# Side-chain swaps in a minibinder against a Clostridium LexA-type protein

The target is a LexA repressor DNA-binding domain-containing protein from Clostridium.

Target sequence: MLTEKQQEILDIIKNYIGKEKISPTVREIGKLAGLASTSSVHAHIERLERKGYIYRSSNCPRSIRIKDNI

Starting minibinder: SMLRRMMRMYAEFLELMPPKDPFELRDGLFDAADEFGIYDADEAREIYHEVMGLVLGIDVDRLRRMSDEEIWELVKDDVRDFIRRLRRLVD

Folding the sequences together gives this model.
């Protein structure tokens, strides 16, 4: 289950990938979500990943992918 | 109080989805904090330590020096007991 803020961040990631055709960076997500610290952005991304909505490669920038709904 | 209401929501989340690891224990509190407009990770973590201190009877300064895994070691043997103690503080 996603909180309202978590849904907002997921939508930001989806829209960014749809428009730019690449994954956003942590800093870009923070700017779009209004989160001042990268630690807060990392925490939200980790929660989305643990909840199964995204996945990414460790230590690889621009590696966030939306998990298929199928 | 806001803290009490947040703790009650935390208890509700843990009752629905009992945590199986240190991250699920912590994330339950972070999810409750989101519902109260607290999105900052440092602020949410401070509340998490404060709540754990209240439930477990442990000094917050000690909790600040512990990893999430070390805190989980204090809870993992009887998660239902942790949830029951949390409920007693808010009921």
């Amino acid at each position: 289950m996603l909180t309202e803020k978590q849904q907002e961040i997921l939508d930001i990631i989806k829209n960014y990938i749809g428009k730019e055709k690449i994954s956003p960076t942590v800093r870009e997500i923070g700017k779009l979500a209004g989160l001042a610290s990268t630690s807060s952005v990392h925490a939200h991304i980790e929660r989305l990943e643990r909840k199964g909505y995204i996945y990414r490669s460790s230590n690889c920038p621009r590696s966030i992918r939306i998990k298929d709904n199928i | 109080s806001m803290l009490r209401r947040m703790m009650r929501m935390y208890a509700e989340f843990l009752e629905l989805m009992p945590p199986k690891d240190p991250f699920e224990l912590r994330d339950g509190l972070f999810d409750a904090a989101d519902e109260f407009g607290i999105y900052d990770a440092d602020e949410a973590r401070e509340i998490y330590h404060e709540v754990m201190g209240l439930v477990l009877g442990i000094d917050v300064d000690r909790l600040r020096r512990m990893s999430d895994e070390e805190i989980w070691e204090l809870v993992k043997d009887d998660v239902r007991d942790f949830i029951r103690r949390l409920r007693r503080l808010v009921d």

All structures here were computed, and every effect on binding reflects a prediction model's assessment of the interface rather than a measurement.

1. The first mutant was D40E/E43A. The binder's Asp40, in a loop, hydrogen-bonded to target Ser40, while its Glu43, in helix 3, had no steady contact. Predicted affinity was much higher, and this mutant became the reference, the design on which further swaps were made. Glu40 kept the bond to Ser40, packed against target Leu35 and Ala36, and hydrogen-bonded to the Ala36 backbone. Its extra methylene probably supplied the reach, although Ala43, which made no steady contact, may also have contributed.

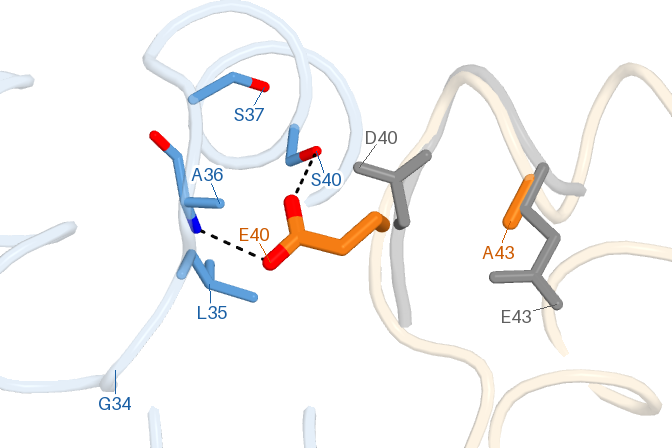
D40E/E43A near target Leu35, Ala36 and Ser40, with old side chains in gray, new ones in orange and target residues in blue. In every panel, a dashed line is a polar contact in that particular model; the discussion ignores those that don't recur across predictions.

2. E40D/D77E shortened the binder residue lying against target Leu35, Ala36 and Ser40, and lengthened a loop aspartate with no steady contact. Predicted affinity fell sharply. Asp40 only grazed target Ser37 and Ser40, and Glu77 did not engage the target. With Ala43 still present, this suggested that the length of Glu40 mattered.

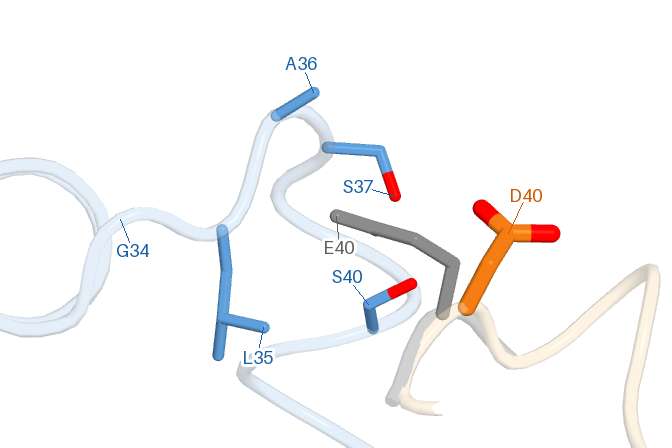
E40D beside target residues Gly34 to Ser37 and Ser40.

3. E24N/Y39D/E40R changed the binder's Glu24, which had no steady contact, along with Glu40 and Tyr39. That tyrosine packed against target Lys5, and its backbone hydrogen-bonded to target His44. The mutant had far lower predicted affinity and no reliable binding pose. Losing the ring and reversing the charge at position 40 could each have unsettled the loop.

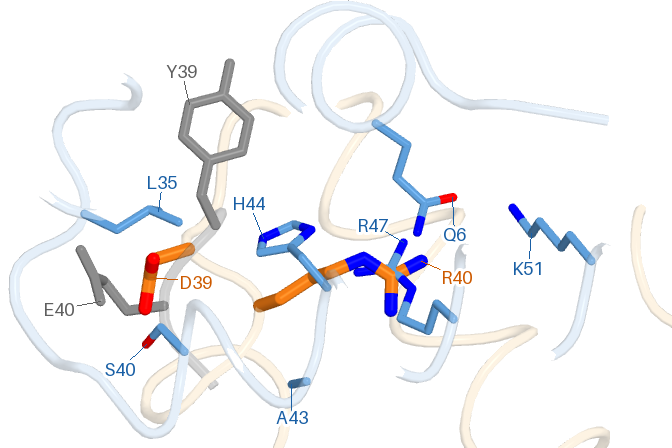
E40R and Y39D overlaid on the reference pose, near target Leu35, Ser40 and His44.

4. F13W/Y39Q enlarged the binder's Phe13, which rested on target Met1 from helix 1, and replaced the tyrosine against target Lys5. Predicted affinity was much lower, and the model could not place the binder confidently. Flexible, polar glutamine may be a poor substitute for a ring lying along a lysine, but the bulkier Trp13 could also have been responsible.

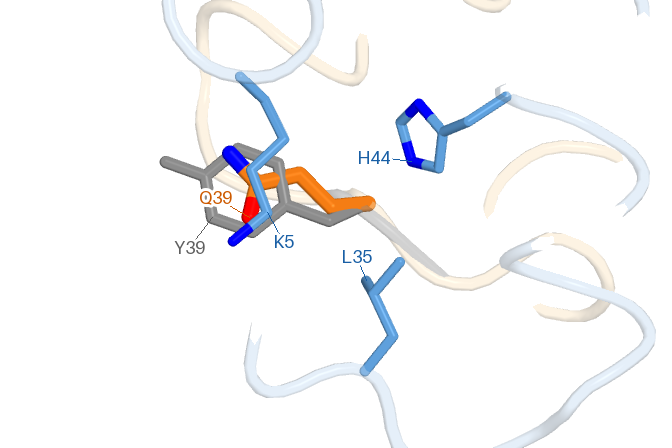
Y39Q with target Lys5, Leu35 and His44.

5. F23Y/D31P altered helix 2 of the binder, where Phe23 packed against target Arg50, and Asp31 touched target Thr3 and formed salt bridges with Arg47 and Lys51. A steep drop in predicted affinity followed, with the pose left uncertain. Proline removes the charge and tends to break helices, making it the likelier cause.

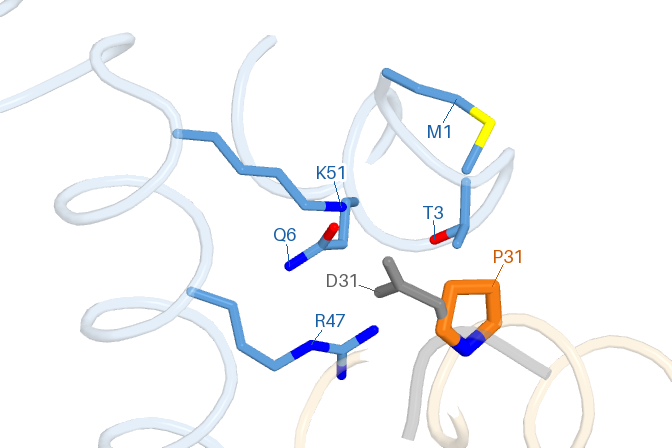
D31P superimposed on the reference pose, near target Thr3, Arg47 and Lys51.

6. D27L/D31G replaced Asp31 together with the binder's Asp27, which lay against target Arg47 and formed a salt bridge with Arg50. Predicted affinity was far lower, and no dependable pose emerged. Neither new residue can pair with the target's positive charges, and glycine may also have loosened the helix.

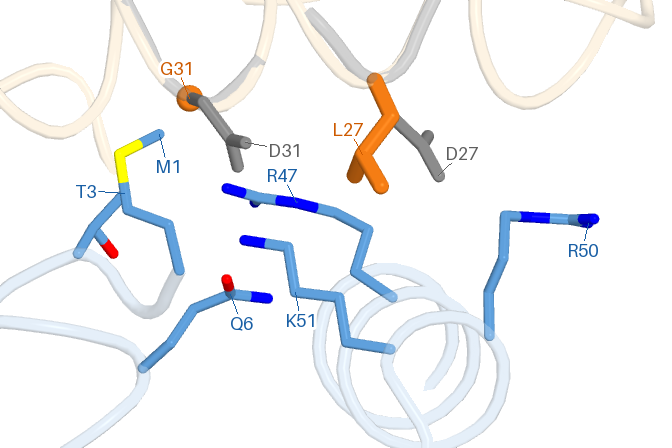
D31G and D27L laid onto the reference pose, facing target Arg47, Arg50 and Lys51.

7. F13Y/F23L/F30Y changed the binder phenylalanines that packed against target Met1, Arg50 and Arg47, respectively. This mutant had lower predicted affinity. Leu23 and Tyr30 kept their arginine partners, while Tyr13 lost steady contact with Met1. That loss may have counted, as may the absence of a flat ring against Arg50.

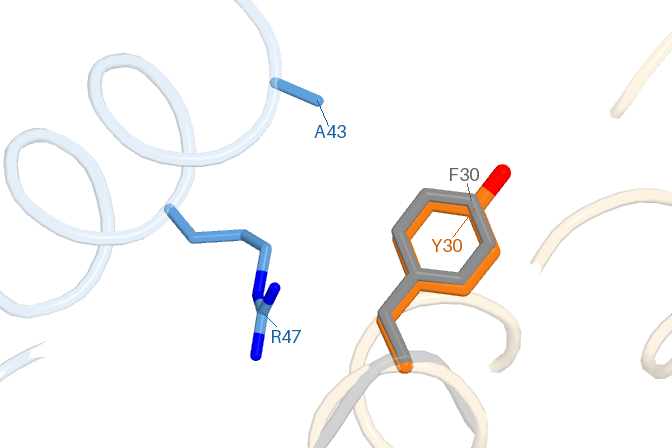
F30Y beside target Ala43 and Arg47.

8. F23W/R26N enlarged the binder's ring against target Arg50 and replaced its Arg26, which brushed target Glu46. Predicted affinity dropped a long way. Trp23 spread across target Arg47, Arg50 and Lys51, and Asn26 had no steady partner. The binder's Asp27 stopped packing on Arg47 and traded its salt bridge with Arg50 for ones with Arg47 and Lys51. The larger ring may have disturbed a well-matched arrangement of charges.

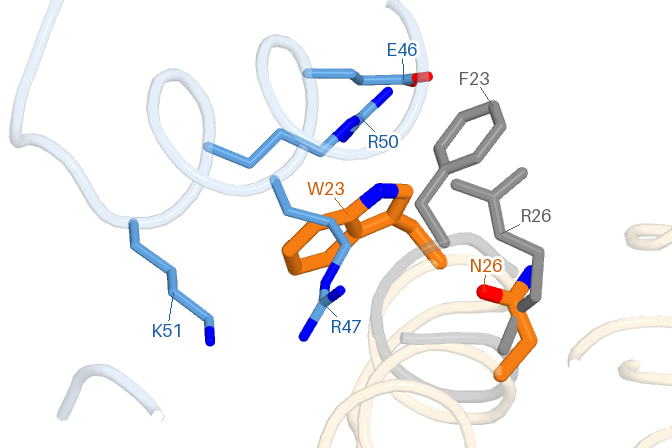
F23W and R26N with target Glu46, Arg47, Arg50 and Lys51.

9. F13L/E40M removed the binder's ring against target Met1 and its carboxylate bonded to target Ser40 and the Ala36 backbone. The result was much lower predicted affinity. Leu13 had no steady contact, and Met40 packed against Ala36 and Ser40 without hydrogen bonds. Length alone seemed insufficient at position 40, though the swap at 13 may have shared the cost.

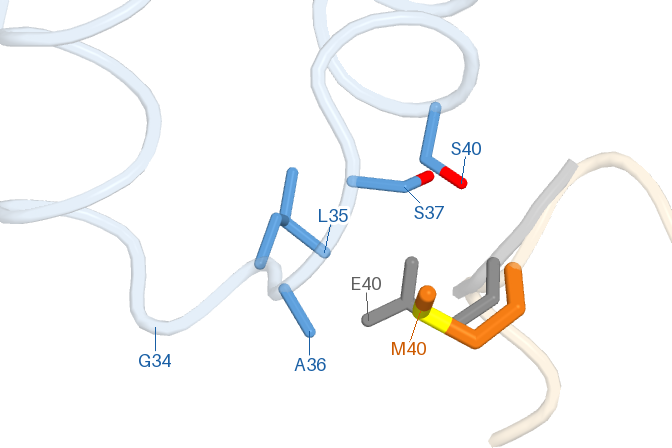
E40M next to target Leu35, Ala36 and Ser40.

10. F23M/D34E replaced the ring against target Arg50 and lengthened the binder's Asp34, which packed and hydrogen-bonded with target Thr3 and formed a salt bridge with Arg47. Predicted affinity was far lower, with no trustworthy pose. Glutamate preserves the charge but may overshoot these partners, and methionine lacks a flat face to lay against arginine.

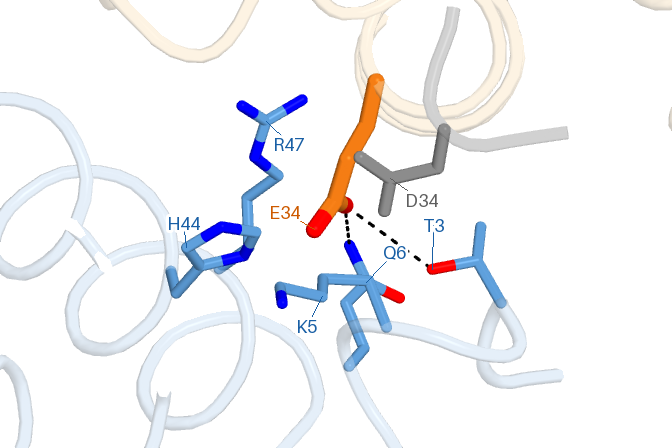
D34E among target Thr3, Lys5 and Arg47.

11. D27N/F30M/E35L changed the binder's Asp27, paired with target Arg50, its Phe30, resting on Arg47, and its Glu35, which skimmed target Thr3 and Glu4. Predicted affinity declined steeply. Asn27 hydrogen-bonded to Arg47, Met30 still packed there, and Leu35 made no steady contact. The binder's Phe23 gained contacts with Glu46 and Arg47, but these apparently could not offset changes that included losing the Arg50 salt bridge.

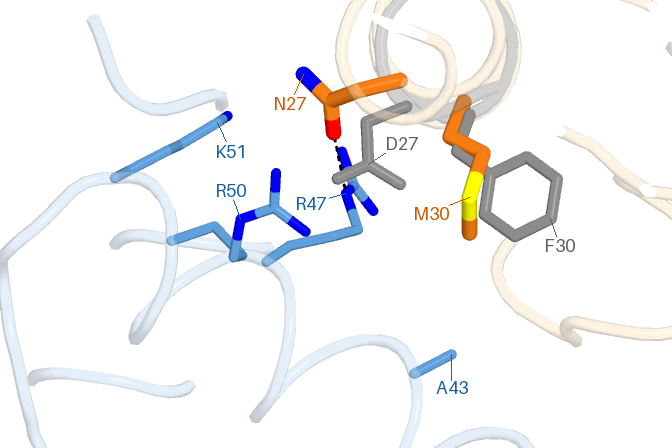
D27N and F30M near target Arg47, Arg50 and Lys51.

12. R26N/D31H swapped the binder's arginine at the edge of target Glu46 and its aspartate bridging Arg47 and Lys51. Predicted affinity came out much lower. Asn26 hydrogen-bonded to Arg47, while His31 packed against target Met1, Leu2 and Thr3 and hydrogen-bonded to Lys51 and the Met1 backbone. However, the salt bridges at 31 were gone, the binder's Asp34 lost its bridge to Arg47, and Asp27 switched from Arg50 to Arg47. The new contacts were probably worth less than the original charge network.

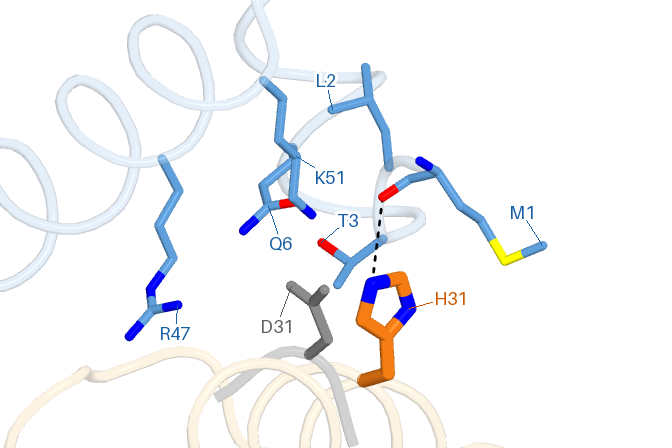
D31H with target Met1, Leu2, Thr3, Arg47 and Lys51.

13. L16R/M52L changed binder residues in helices 1 and 3, neither in steady contact with the target. Predicted affinity was higher, and this mutant became the reference. Arg16 only brushed target Met1 and Leu52 made no steady contact, so the contacts did not explain the gain.

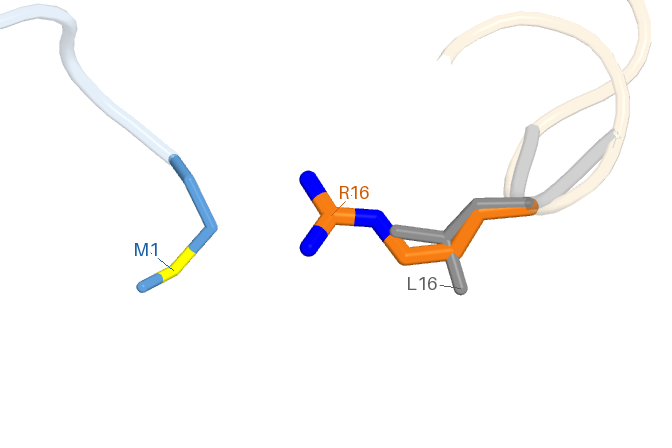
L16R near target Met1.

14. M9K/D21N/L74Y altered helix 1, a loop and helix 5 of the binder, all at positions without steady target contact. Predicted affinity rose, and these swaps were carried into the reference. None of the new residues engaged the target either. An indirect effect on the binder's fold or surface charge was possible, but no single swap could be credited.

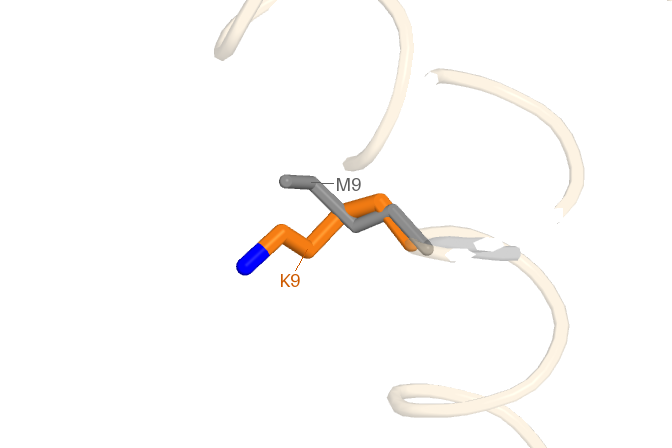
M9K, with no target residue close enough to be drawn.

15. Y39L/A41M replaced the binder's tyrosine against target Lys5 and its Ala41, which packed against target Ser40 and hydrogen-bonded to it through the backbone. The mutant's predicted affinity was far lower. Leu39 kept the contacts with Lys5 and His44, and Met41 added packing against target Ser39 and Ala43. The contacts offered no clear explanation, though leucine may cover Lys5 less well, or methionine may crowd a close approach.

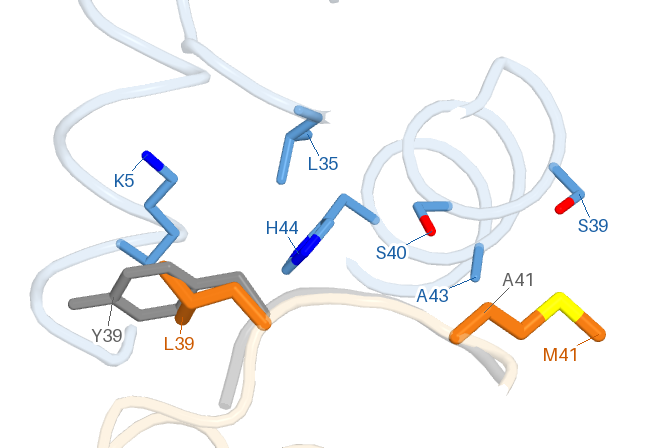
Y39L and A41M with target Lys5, Ser39, Ser40, Ala43 and His44.

16. F23H/D27G changed the binder's ring and carboxylate that both met target Arg50. Predicted affinity fell heavily, and the model found no convincing pose. A smaller, more polar ring and a glycine probably left that arginine with little to hold it.

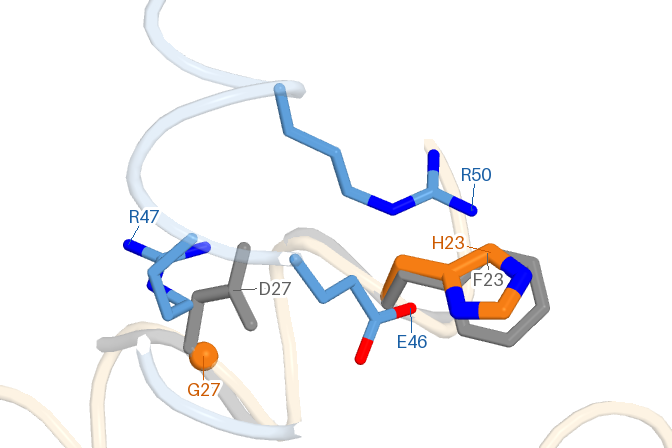
F23H and D27G facing target Glu46, Arg47 and Arg50.

17. F30W/D31E/E40K enlarged the binder's Phe30 and Asp31, both partners of target Arg47, and reversed the charge of the residue bonded to target Ala36 and Ser40. Predicted affinity was much lower and the placement unreliable. Lysine cannot accept hydrogen bonds as glutamate does, and the larger residues may have crowded Arg47.

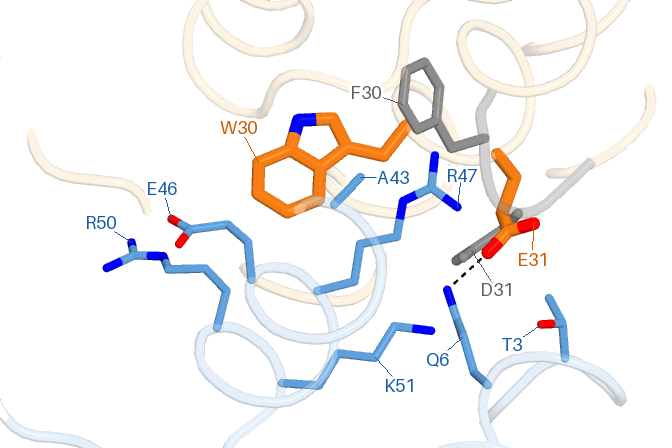
D31E and F30W near target Thr3, Arg47 and Lys51.

18. D27Y/Y39L replaced the binder's aspartate paired with target Arg50 and its ring against target Lys5. Here too predicted affinity was far lower, without a well-defined pose. The leucine had been compatible with a bound pose in mutant 15, which suggested that a bulky, uncharged residue at 27 added to the disruption.

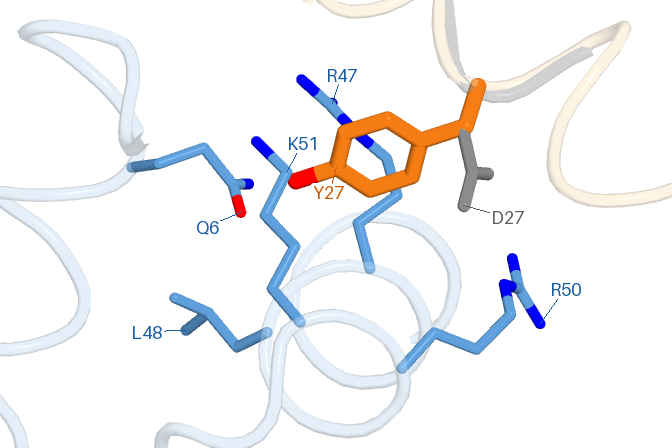
D27Y overlaid on the reference pose, near target Arg47, Arg50 and Lys51.

19. F30Y/E35D/E40D added a hydroxyl to the binder's ring on target Arg47 and shortened its glutamates near Thr3 and against Ala36. Predicted affinity decreased greatly. Tyr30 stayed on Arg47, although the binder's Asp27 no longer packed there, and Asp35 just grazed Thr3. Asp40 again made only glancing contact with target Ser37 and Ser40, consistent with its being too short.

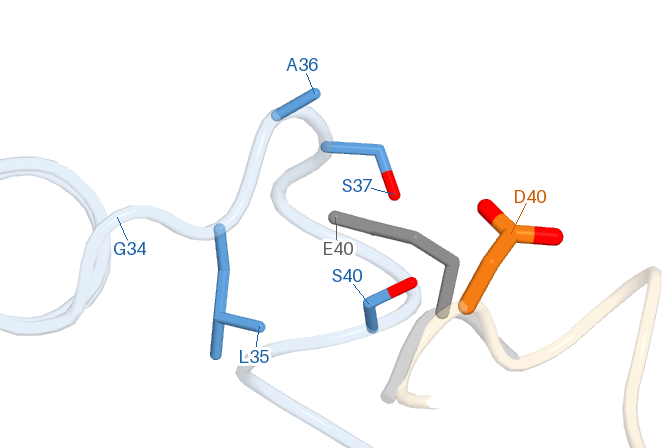
E40D alongside target Leu35, Ala36, Ser37 and Ser40.

The best design was mutant 14, which carried M9K/L16R/D21N/D40E/E43A/M52L/L74Y. It had a confidently modelled interface and much higher predicted affinity than the starting minibinder.

Final sequence: SMLRRMMRKYAEFLERMPPKNPFELRDGLFDAADEFGIYEADAAREIYHEVLGLVLGIDVDRLRRMSDEEIWEYVKDDVRDFIRRLRRLVD

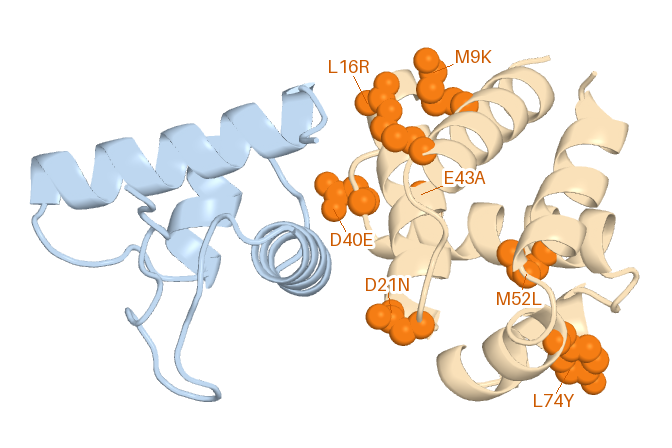
The whole final complex, with the target in pale blue, the binder in pale orange and side chains that differ from the start as orange spheres.

For this target, the predictions favor a binder helix that meets the basic patch of Arg47, Arg50 and Lys51 with short acids and flat rings. The binder's Asp27 pairs with Arg50, Asp31 with Arg47 and Lys51, and Asp34 with Arg47 while hydrogen-bonding to Thr3. Its Phe23 and Phe30 lie against Arg50 and Arg47. In and just after the adjoining loop, the predictions favor Tyr39 against target Lys5, a small Ala41 against target Ser40, and a glutamate at 40 that reaches both Ser40 and the Ala36 backbone.

The predictions argue against neutralizing or lengthening the helix 2 aspartates, putting proline or glycine in their place, replacing the rings, or making position 40 shorter, nonpolar or positive. Because swaps always came in combination, these are patterns rather than verdicts on single residues. Extra contacts did not ensure higher predicted affinity, especially where the original salt bridges were lost. Once Glu40 was in place, the predicted gains came from leaving the main contacts intact and varying residues outside them.